Sequence changes in a minibinder designed against an L,D-TPase catalytic domain-containing protein from Cellvibrionales

Target sequence: MNPKLSTFLNEHPELSLAIEVSVSAQCCELYHRDGELLRRYPVSTAAAGVNSKEGSYGTPPGLHQVAERIGEGVEKGMCFVGRVPTGELADIEGLAPNCRTEGDFILSRILWLKGLEPGLNQGEGIDSRQRYIYFHGTNEEYLIGEAASHGCIRMKNDDVIDLFDRVAVGTPVYIAP

Starting binder sequence: QEEERRLRRRQFRRFARKVYKVFGPPGGESWEDTDLSREEKVKKLREVRKEYRKEVKEEEKKQ

Structure prediction before any mutation:
Amino acid sequence: MNPKLSTFLNEHPELSLAIEVSVSAQCCELYHRDGELLRRYPVSTAAAGVNSKEGSYGTPPGLHQVAERIGEGVEKGMCFVGRVPTGELADIEGLAPNCRTEGDFILSRILWLKGLEPGLNQGEGIDSRQRYIYFHGTNEEYLIGEAASHGCIRMKNDDVIDLFDRVAVGTPVYIAP
Amino acid sequence: QEEERRLRRRQFRRFARKVYKVFGPPGGESWEDTDLSREEKVKKLREVRKEYRKEVKEEEKKQ
């Protein structure tokens, strides 16, 4: 795992897990603090590439942590608006590539990130927390593995639920280009 | 099962368009950025869902 993750975990003995996102590989890896790879998930990060700037629609790089977990106990496919569960489930089975006409919805779970590197992903105009950078489930599971989001780290719904159930608030996340 | 899934997709798209009229464009990094408090968002979503669910029930009676 990235040295910034192991350094962070050494300073926070209460945390047992770390997350590394590779934008180039479109992959999310979950590590135990001893360096064991526990899970590997395909993801979809920003189509606009790596960028911290507000309004860029890029995925911000660098060290983050999970600031908030939203959606504990909700049913798979639950649609969220403004971090509020709507009560309506998206149909996510059997969707085809040409079904993207209605937009990208935030489904199932939200892991809301905050940046930890001032001037890179923390601070005015480049703040991952204020840009609402999440891990979240999507109705566009057929795009997972491709850079097709508007900044967030999108996951298959089963995968984001699995990740959500494993990680705590404060879990470090490193987003590598 | 395929016809049922197509109906549910059409119904959800209608719900999403109703949400769009109240909250702006669906999806993306900034759908979440509104001036509304959490309570106001919950109230508006409840109203949208009530209207949507009424329409779904009427549609299912015609099946």

The site on this L,D-TPase domain protein consisted mostly of loops. Target Cys79, Val81 and Phe105 formed a hydrophobic patch, accompanied by acidic Glu88, Asp91 and Glu102 and by a region containing Arg83, Arg131 and Tyr132. The 63-residue binder met the site with two helices and their connecting loop. All structures and binding outcomes described here were predicted by computer, and none was measured. Each variant was made from, and compared with, the reference, meaning the best design up to that point.

The predicted outcome of phenylalanine in place of Val19 and valine in place of Glu29 was a large loss of binding. Binder Val19 had rested against target Val81, and Glu29 had formed a salt bridge with target Arg131. The variant could not be placed reliably, so crowding and loss of the charge pair remained only possible causes.

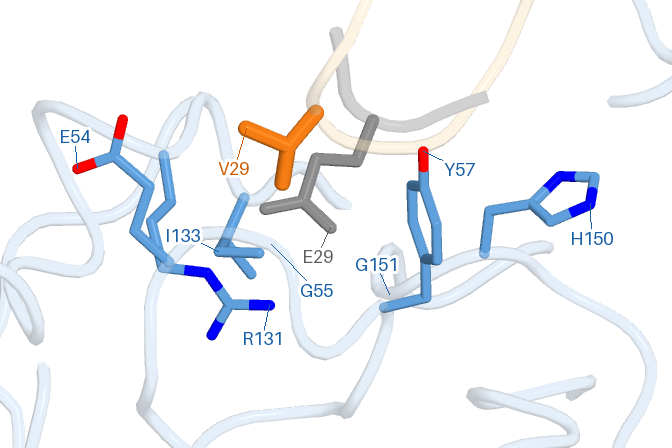
Valine in place of binder Glu29 near target Tyr57 and Arg131, with the old side chain gray, the new one orange and target residues blue. Throughout, dashed lines are the polar contacts of just the one model drawn; the text goes by what most predictions agree on, which may be fewer bonds.

When tyrosine in place of Phe12, asparagine in place of Glu29 and proline in place of Asp33 were introduced, predicted binding was greatly weakened. No dependable complex emerged. Binder Phe12 had lain among target Cys79, Leu89, Ala90 and Phe105, nonpolar surroundings that may not suit a hydroxyl. The loop changes also removed side chains that had met target Arg131 and Tyr132.

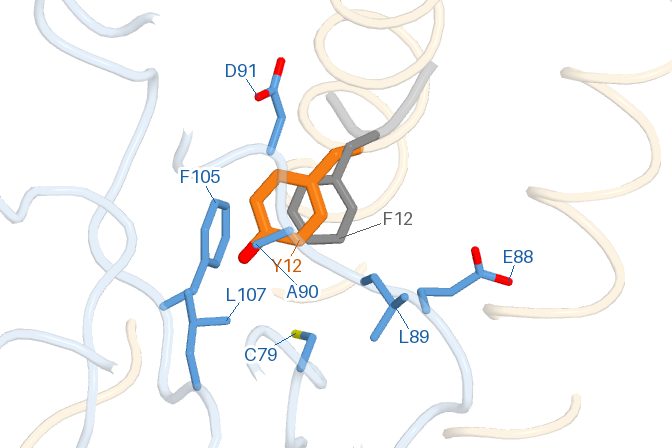
Tyrosine in place of binder Phe12, with target Cys79, Leu89, Ala90 and Phe105.

With valine in place of Trp31 and asparagine in place of Arg49, the modelled complex was much less stable, and its geometry was uncertain. Binder Trp31 had covered target Val81 and Phe105, while Arg49 had hydrogen-bonded to the backbone of target Gly87 and paired with Glu88. The shorter replacements probably lacked the reach for these contacts.

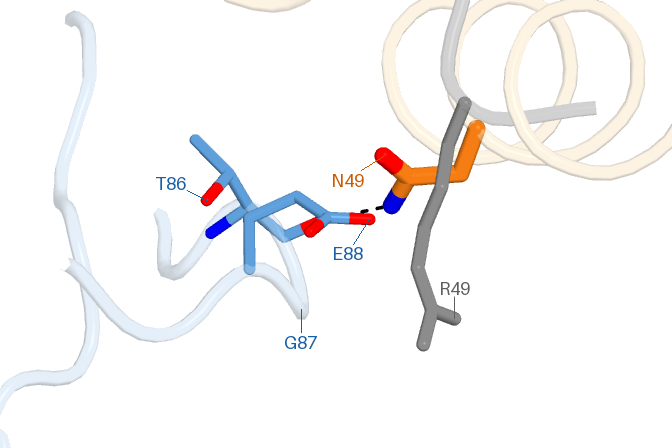
Asparagine in place of binder Arg49, with target Thr86, Gly87 and Glu88.

In the variant with alanine in place of Glu32 and tyrosine in place of Leu45, predicted recognition of the target was far poorer. Binder Glu32 had engaged both the backbone and the charge of target Arg83, and Leu45 had adjoined target Val81, Val84 and Thr86. Lost polar bonds or added bulk could have been responsible, but there was no reliable structure to examine.

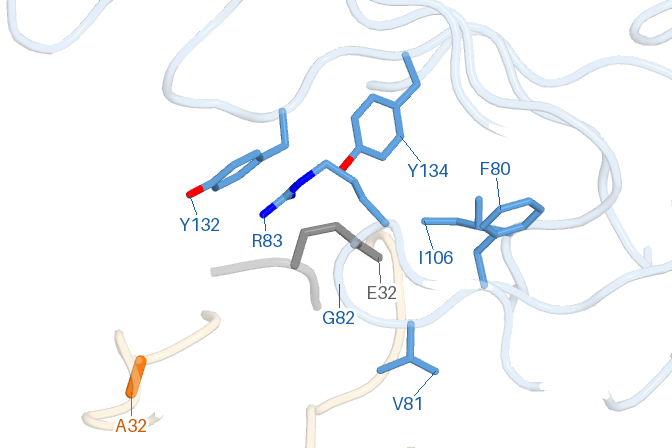
Alanine in place of binder Glu32, overlaid on the earlier pose, with target Arg83, Ile106, Tyr132 and Tyr134.

For the variant with alanine in place of Val19 and arginine in place of Tyr20, the interface was predicted to bind far better. Binder Ala19 still touched target Val81. Whereas Tyr20 had made no consistent contact, Arg20 lay along target Val81 and Phe105 and hydrogen-bonded to the Asp104 backbone, an arrangement suited to its aliphatic stem and polar tip. The binder shifted, so that its Arg5 gained bonds to target Asp91 and the Glu93 backbone while its Trp31 left the hydrophobic patch. Neither change was tested alone, and both were carried forward in the new reference.

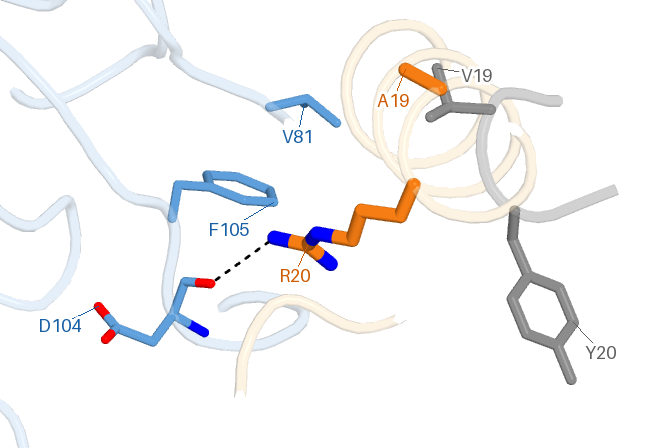
Arginine in place of binder Tyr20 and alanine in place of Val19, with target Val81, Asp104 and Phe105 and the old binder overlaid on the new pose.

The computed outcome of tyrosine in place of Phe23, arginine in place of Pro26 and aspartate in place of Ser30 was a large loss of binding. Of these, only Phe23 had steadily touched the target, at Val81, Gly82 and Val84. The variant found no convincing position, perhaps because of the added hydroxyl or because the loop lost the stiffness of proline.

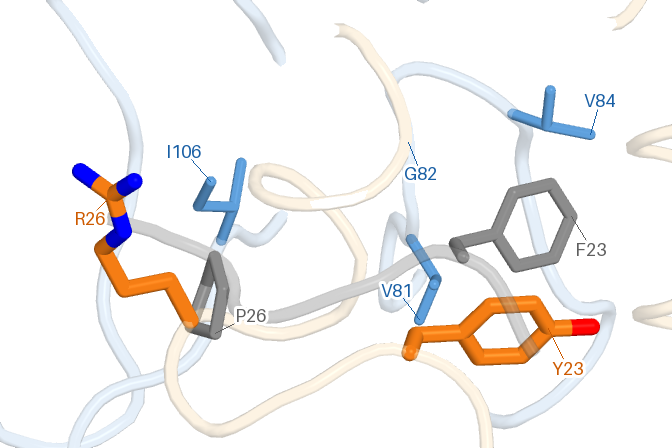
Tyrosine in place of binder Phe23 and arginine in place of Pro26, with target Val81, Gly82, Val84 and Ile106.

When glutamine in place of Gly28 and valine in place of Arg53 entered the reference, predicted binding fell sharply. Gln28 reached target Tyr132 and the Arg131 backbone, where glycine had made no steady contact, but the salt bridge from binder Arg53 to target Glu88 disappeared. The binder also moved, breaking the bonds of its Arg5. These losses apparently outweighed the new loop contacts.

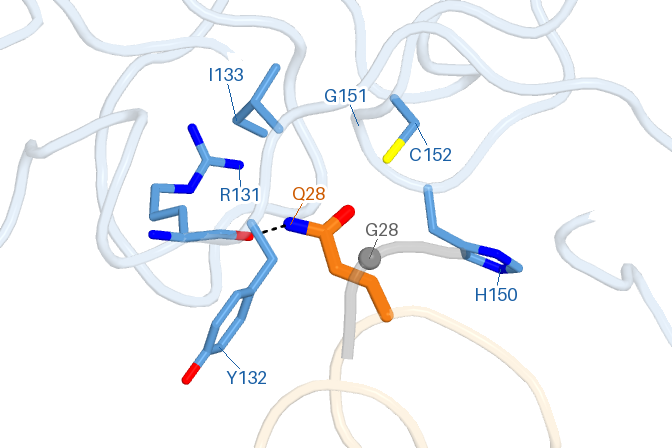
Glutamine in place of binder Gly28, with target Arg131 and Tyr132 and the old binder overlaid on the new pose.

With serine in place of Ala19 and aspartate in place of Arg38, the complex was predicted to be much less stable. Binder Ala19 had contacted target Val81, whereas Arg38 had only grazed target Gly82 and Val84. A polar group beside valine, or added negative charge near an acidic site, may have been unfavorable, although no trustworthy structure was obtained.

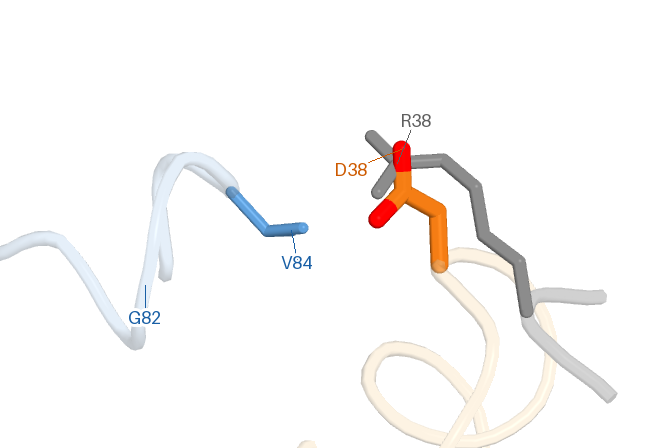
Aspartate in place of binder Arg38, with target Gly82 and Val84.

In the variant with glutamate in place of Pro25 and isoleucine in place of Glu32, modelled recognition was far poorer. Position 25 had no steady partner before or after. Glu32 had by now only brushed target Tyr132, while Ile32 met target Ile106, Tyr132 and Tyr134. However, the binder shifted, its Arg5 lost its bonds and its Ala19 left target Val81, suggesting that the loop gained at the first helix's expense.

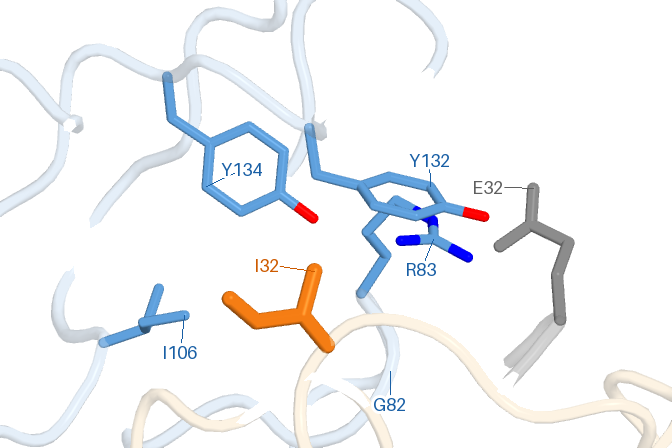
Isoleucine in place of binder Glu32, with target Ile106, Tyr132 and Tyr134 and the old binder overlaid on the new pose.

For the variant with threonine in place of Arg9, methionine in place of Arg38 and tyrosine in place of Arg49, the interface was expected to bind far worse. Its arrangement was unresolved. Binder Arg9 and Arg49 had formed salt bridges with target Asp91 and Glu88, respectively, which neutral side chains could not reproduce.

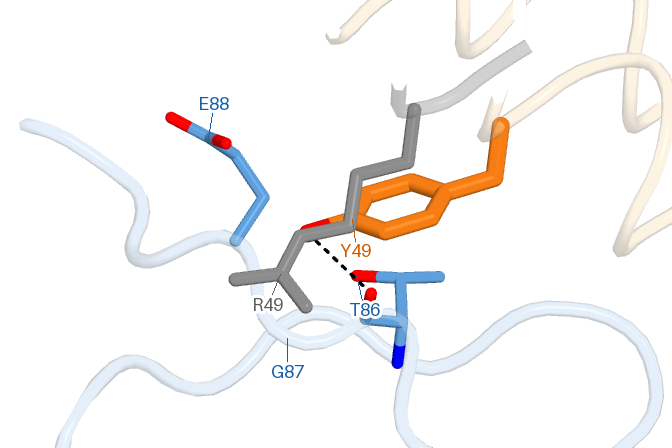
Tyrosine in place of binder Arg49, with target Thr86, Gly87 and Glu88.

The predicted outcome of isoleucine in place of Gly28 and alanine in place of Trp31 was a steep loss of binding. Ile28 gained only a glancing contact with target His150, and Ala31 lacked the tryptophan's slight contact with target Gly82 and Arg83. These small differences explained little. An accompanying shift, which separated binder Arg5 from target Asp91 and Glu93, may have mattered more.

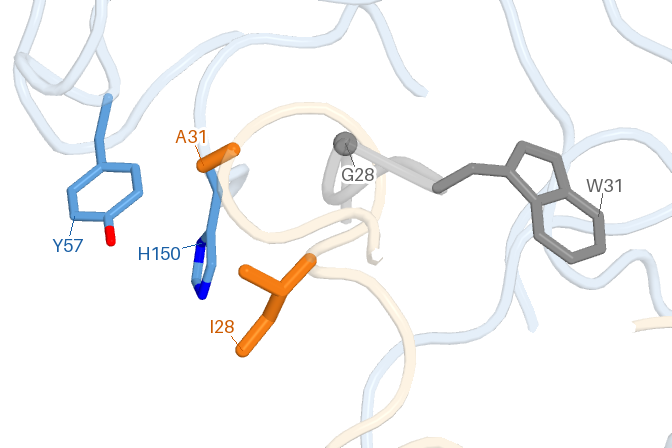
Isoleucine in place of binder Gly28 and alanine in place of Trp31, with target Tyr57 and His150 and the old binder overlaid on the new pose.

When isoleucine in place of both Leu7 and Gly28 was combined with phenylalanine in place of Tyr52, computed binding was greatly weakened. Positions 7 and 28 had no steady contacts in either design, and Phe52 stayed against target Glu88, so local contacts did not explain the result. The binder moved, and its Arg8 paired with target Asp91 as its Arg5 disengaged.

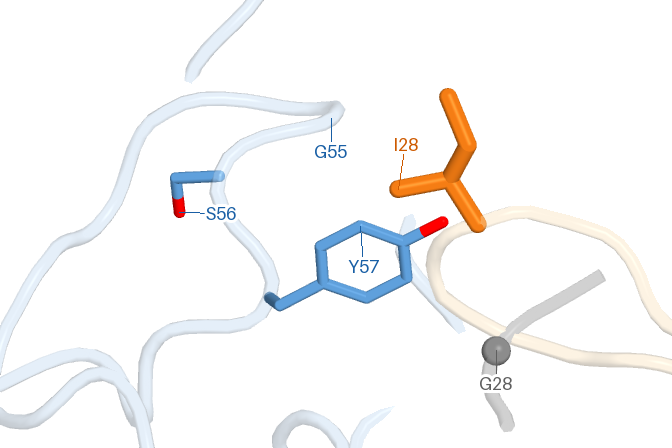
Isoleucine in place of binder Gly28, with target Gly55, Ser56 and Tyr57 and the old binder overlaid on the new pose.

With histidine in place of both Arg13 and Tyr52, and valine in place of Arg49, the modelled complex was far less stable. In a shifted pose, the histidines still touched target Glu102 and Glu88, respectively. However, the salt bridges from binder Arg13 and Arg49 to those glutamates were gone, as was the bond to the target Gly87 backbone. Contact alone seemed a poor substitute for complementary charge.

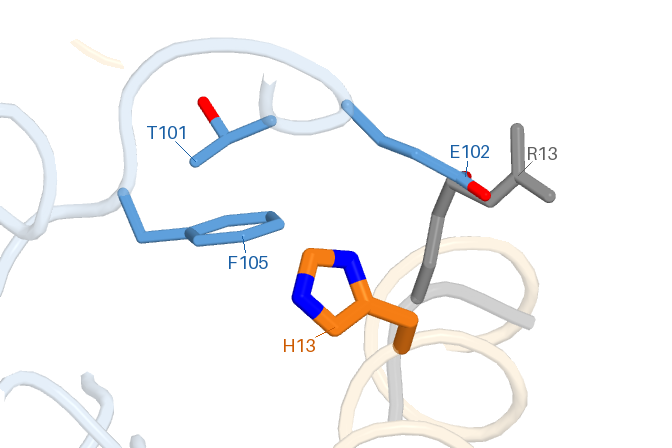
Histidine in place of binder Arg13, with target Thr101, Glu102 and Phe105.

In the variant with threonine in place of Phe12, methionine in place of Phe23 and aspartate in place of Glu32, predicted recognition was much poorer, with no credible bound arrangement. Binder Glu32 had made little contact, so the likelier cause was removal of the two rings, which had covered target residues including Cys79, Phe105 and Val81.

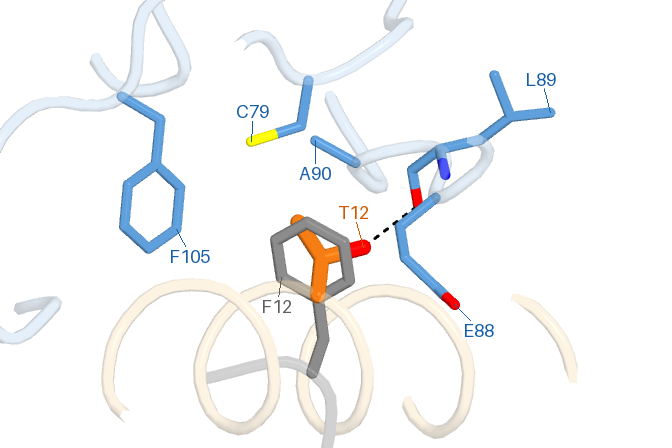
Threonine in place of binder Phe12, with target Cys79, Leu89, Ala90 and Phe105.

For the variant with isoleucine in place of Ala16, valine in place of Phe23 and glutamine in place of Glu29, the interface was predicted to bind better. Ala16 had reached only target Phe105, whereas Ile16 also met Cys79 and Val81, plausibly filling the hydrophobic patch more completely. Val23 retained only the contact with target Val81, and Gln29 exchanged a faint contact with target Tyr132 for a firmer one with Tyr57. Binder Gly28 gained backbone hydrogen bonds to target Arg131 and Tyr132, and binder Asp33 paired with target Arg83. All three changes passed into the new reference, their separate contributions unknown.

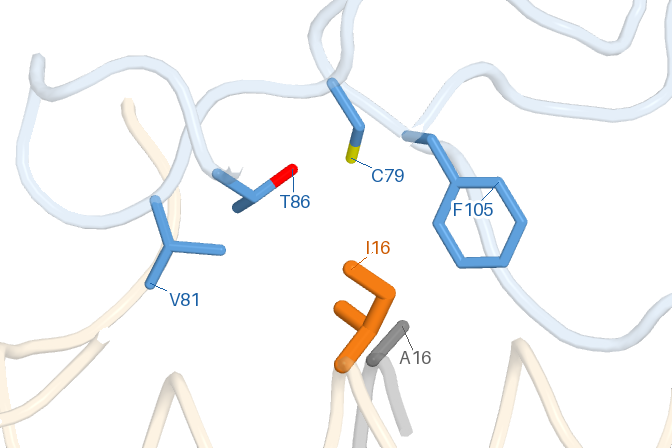
Isoleucine in place of binder Ala16, with target Cys79, Val81 and Phe105.

The outcome of glutamine in place of Gly28 and proline in place of Ser30 was no real change in predicted binding, and the reference was retained. Gln28 lost the backbone bonds to target Arg131 and Tyr132, while position 30 now skimmed those residues instead of target Glu54. Those bonds may have contributed little, or proline may have compensated.

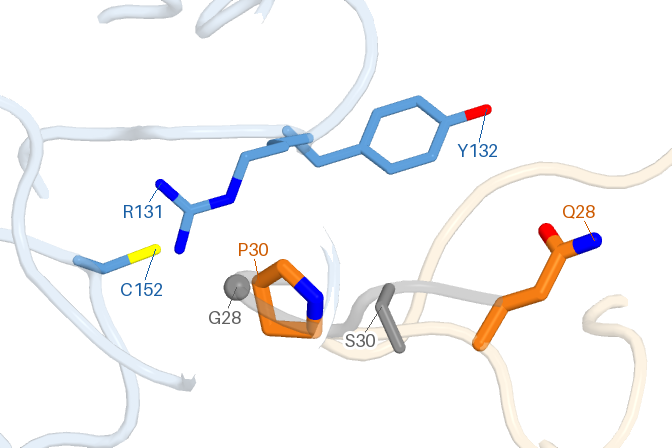
Glutamine in place of binder Gly28 and proline in place of Ser30, with target Arg131 and Tyr132 and the old binder overlaid on the new pose.

When glutamine in place of Arg5, phenylalanine in place of Ala19 and valine in place of Arg49 were introduced, predicted binding was severely weakened. The binder could not be positioned with confidence. The changes removed charged partners of target Asp91 and Glu88 and may also have crowded target Val81.

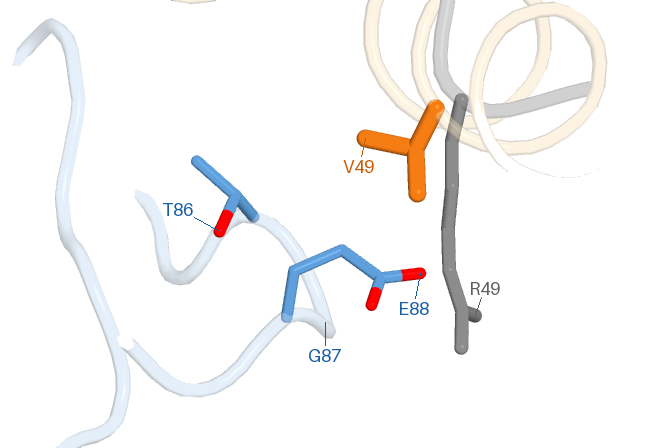
Valine in place of binder Arg49, overlaid on the earlier pose, with target Thr86, Gly87 and Glu88.

With tyrosine in place of Arg20, lysine in place of Gln29 and phenylalanine in place of Tyr52, the modelled complex was about equally stable, and the changes were not kept. Tyr20 touched target Val81 without bonding to Asp104, and positions 29 and 52 lost contact with target Tyr57 and Glu88. New contacts, including a salt bridge from binder Arg38 to target Glu68, may have compensated. Arg20 thus appeared replaceable in this setting.

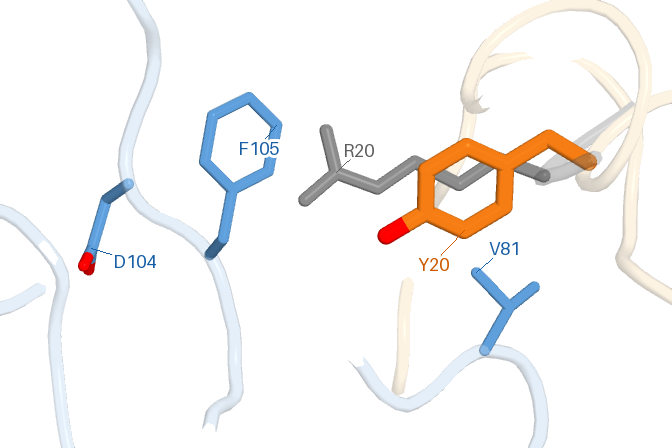
Tyrosine in place of binder Arg20, with target Val81, Asp104 and Phe105.

The best design overall carried Ile16, Ala19, Arg20, Val23 and Gln29. Its interface was modelled with confidence, and it was predicted to bind far better than the starting design.

Final binder sequence: QEEERRLRRRQFRRFIRKARKVVGPPGGQSWEDTDLSREEKVKKLREVRKEYRKEVKEEEKKQ

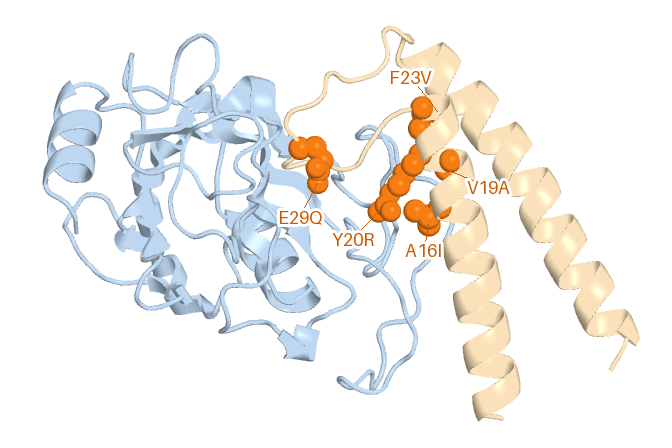
The whole final complex, with the target pale blue, the binder pale orange and side chains that differ from the start as orange spheres.

The predictions favored a nonpolar face on the binder's first helix against target Cys79, Val81 and Phe105, with phenylalanine at 12, isoleucine at 16, a small alanine at 19 and valine at 23. Position 20 accommodated a long or aromatic side chain reaching target Val81. Around this core they favored binder arginines facing the target's acids: 5 and 9 for Asp91, 13 for Glu102, and 49 and 53 for Glu88. They disfavored replacing Phe12 or Arg49, putting a bulky or polar residue at 19, and gaining loop contacts while displacing the first helix. Because every variant combined changes, these preferences for individual positions remained inferences.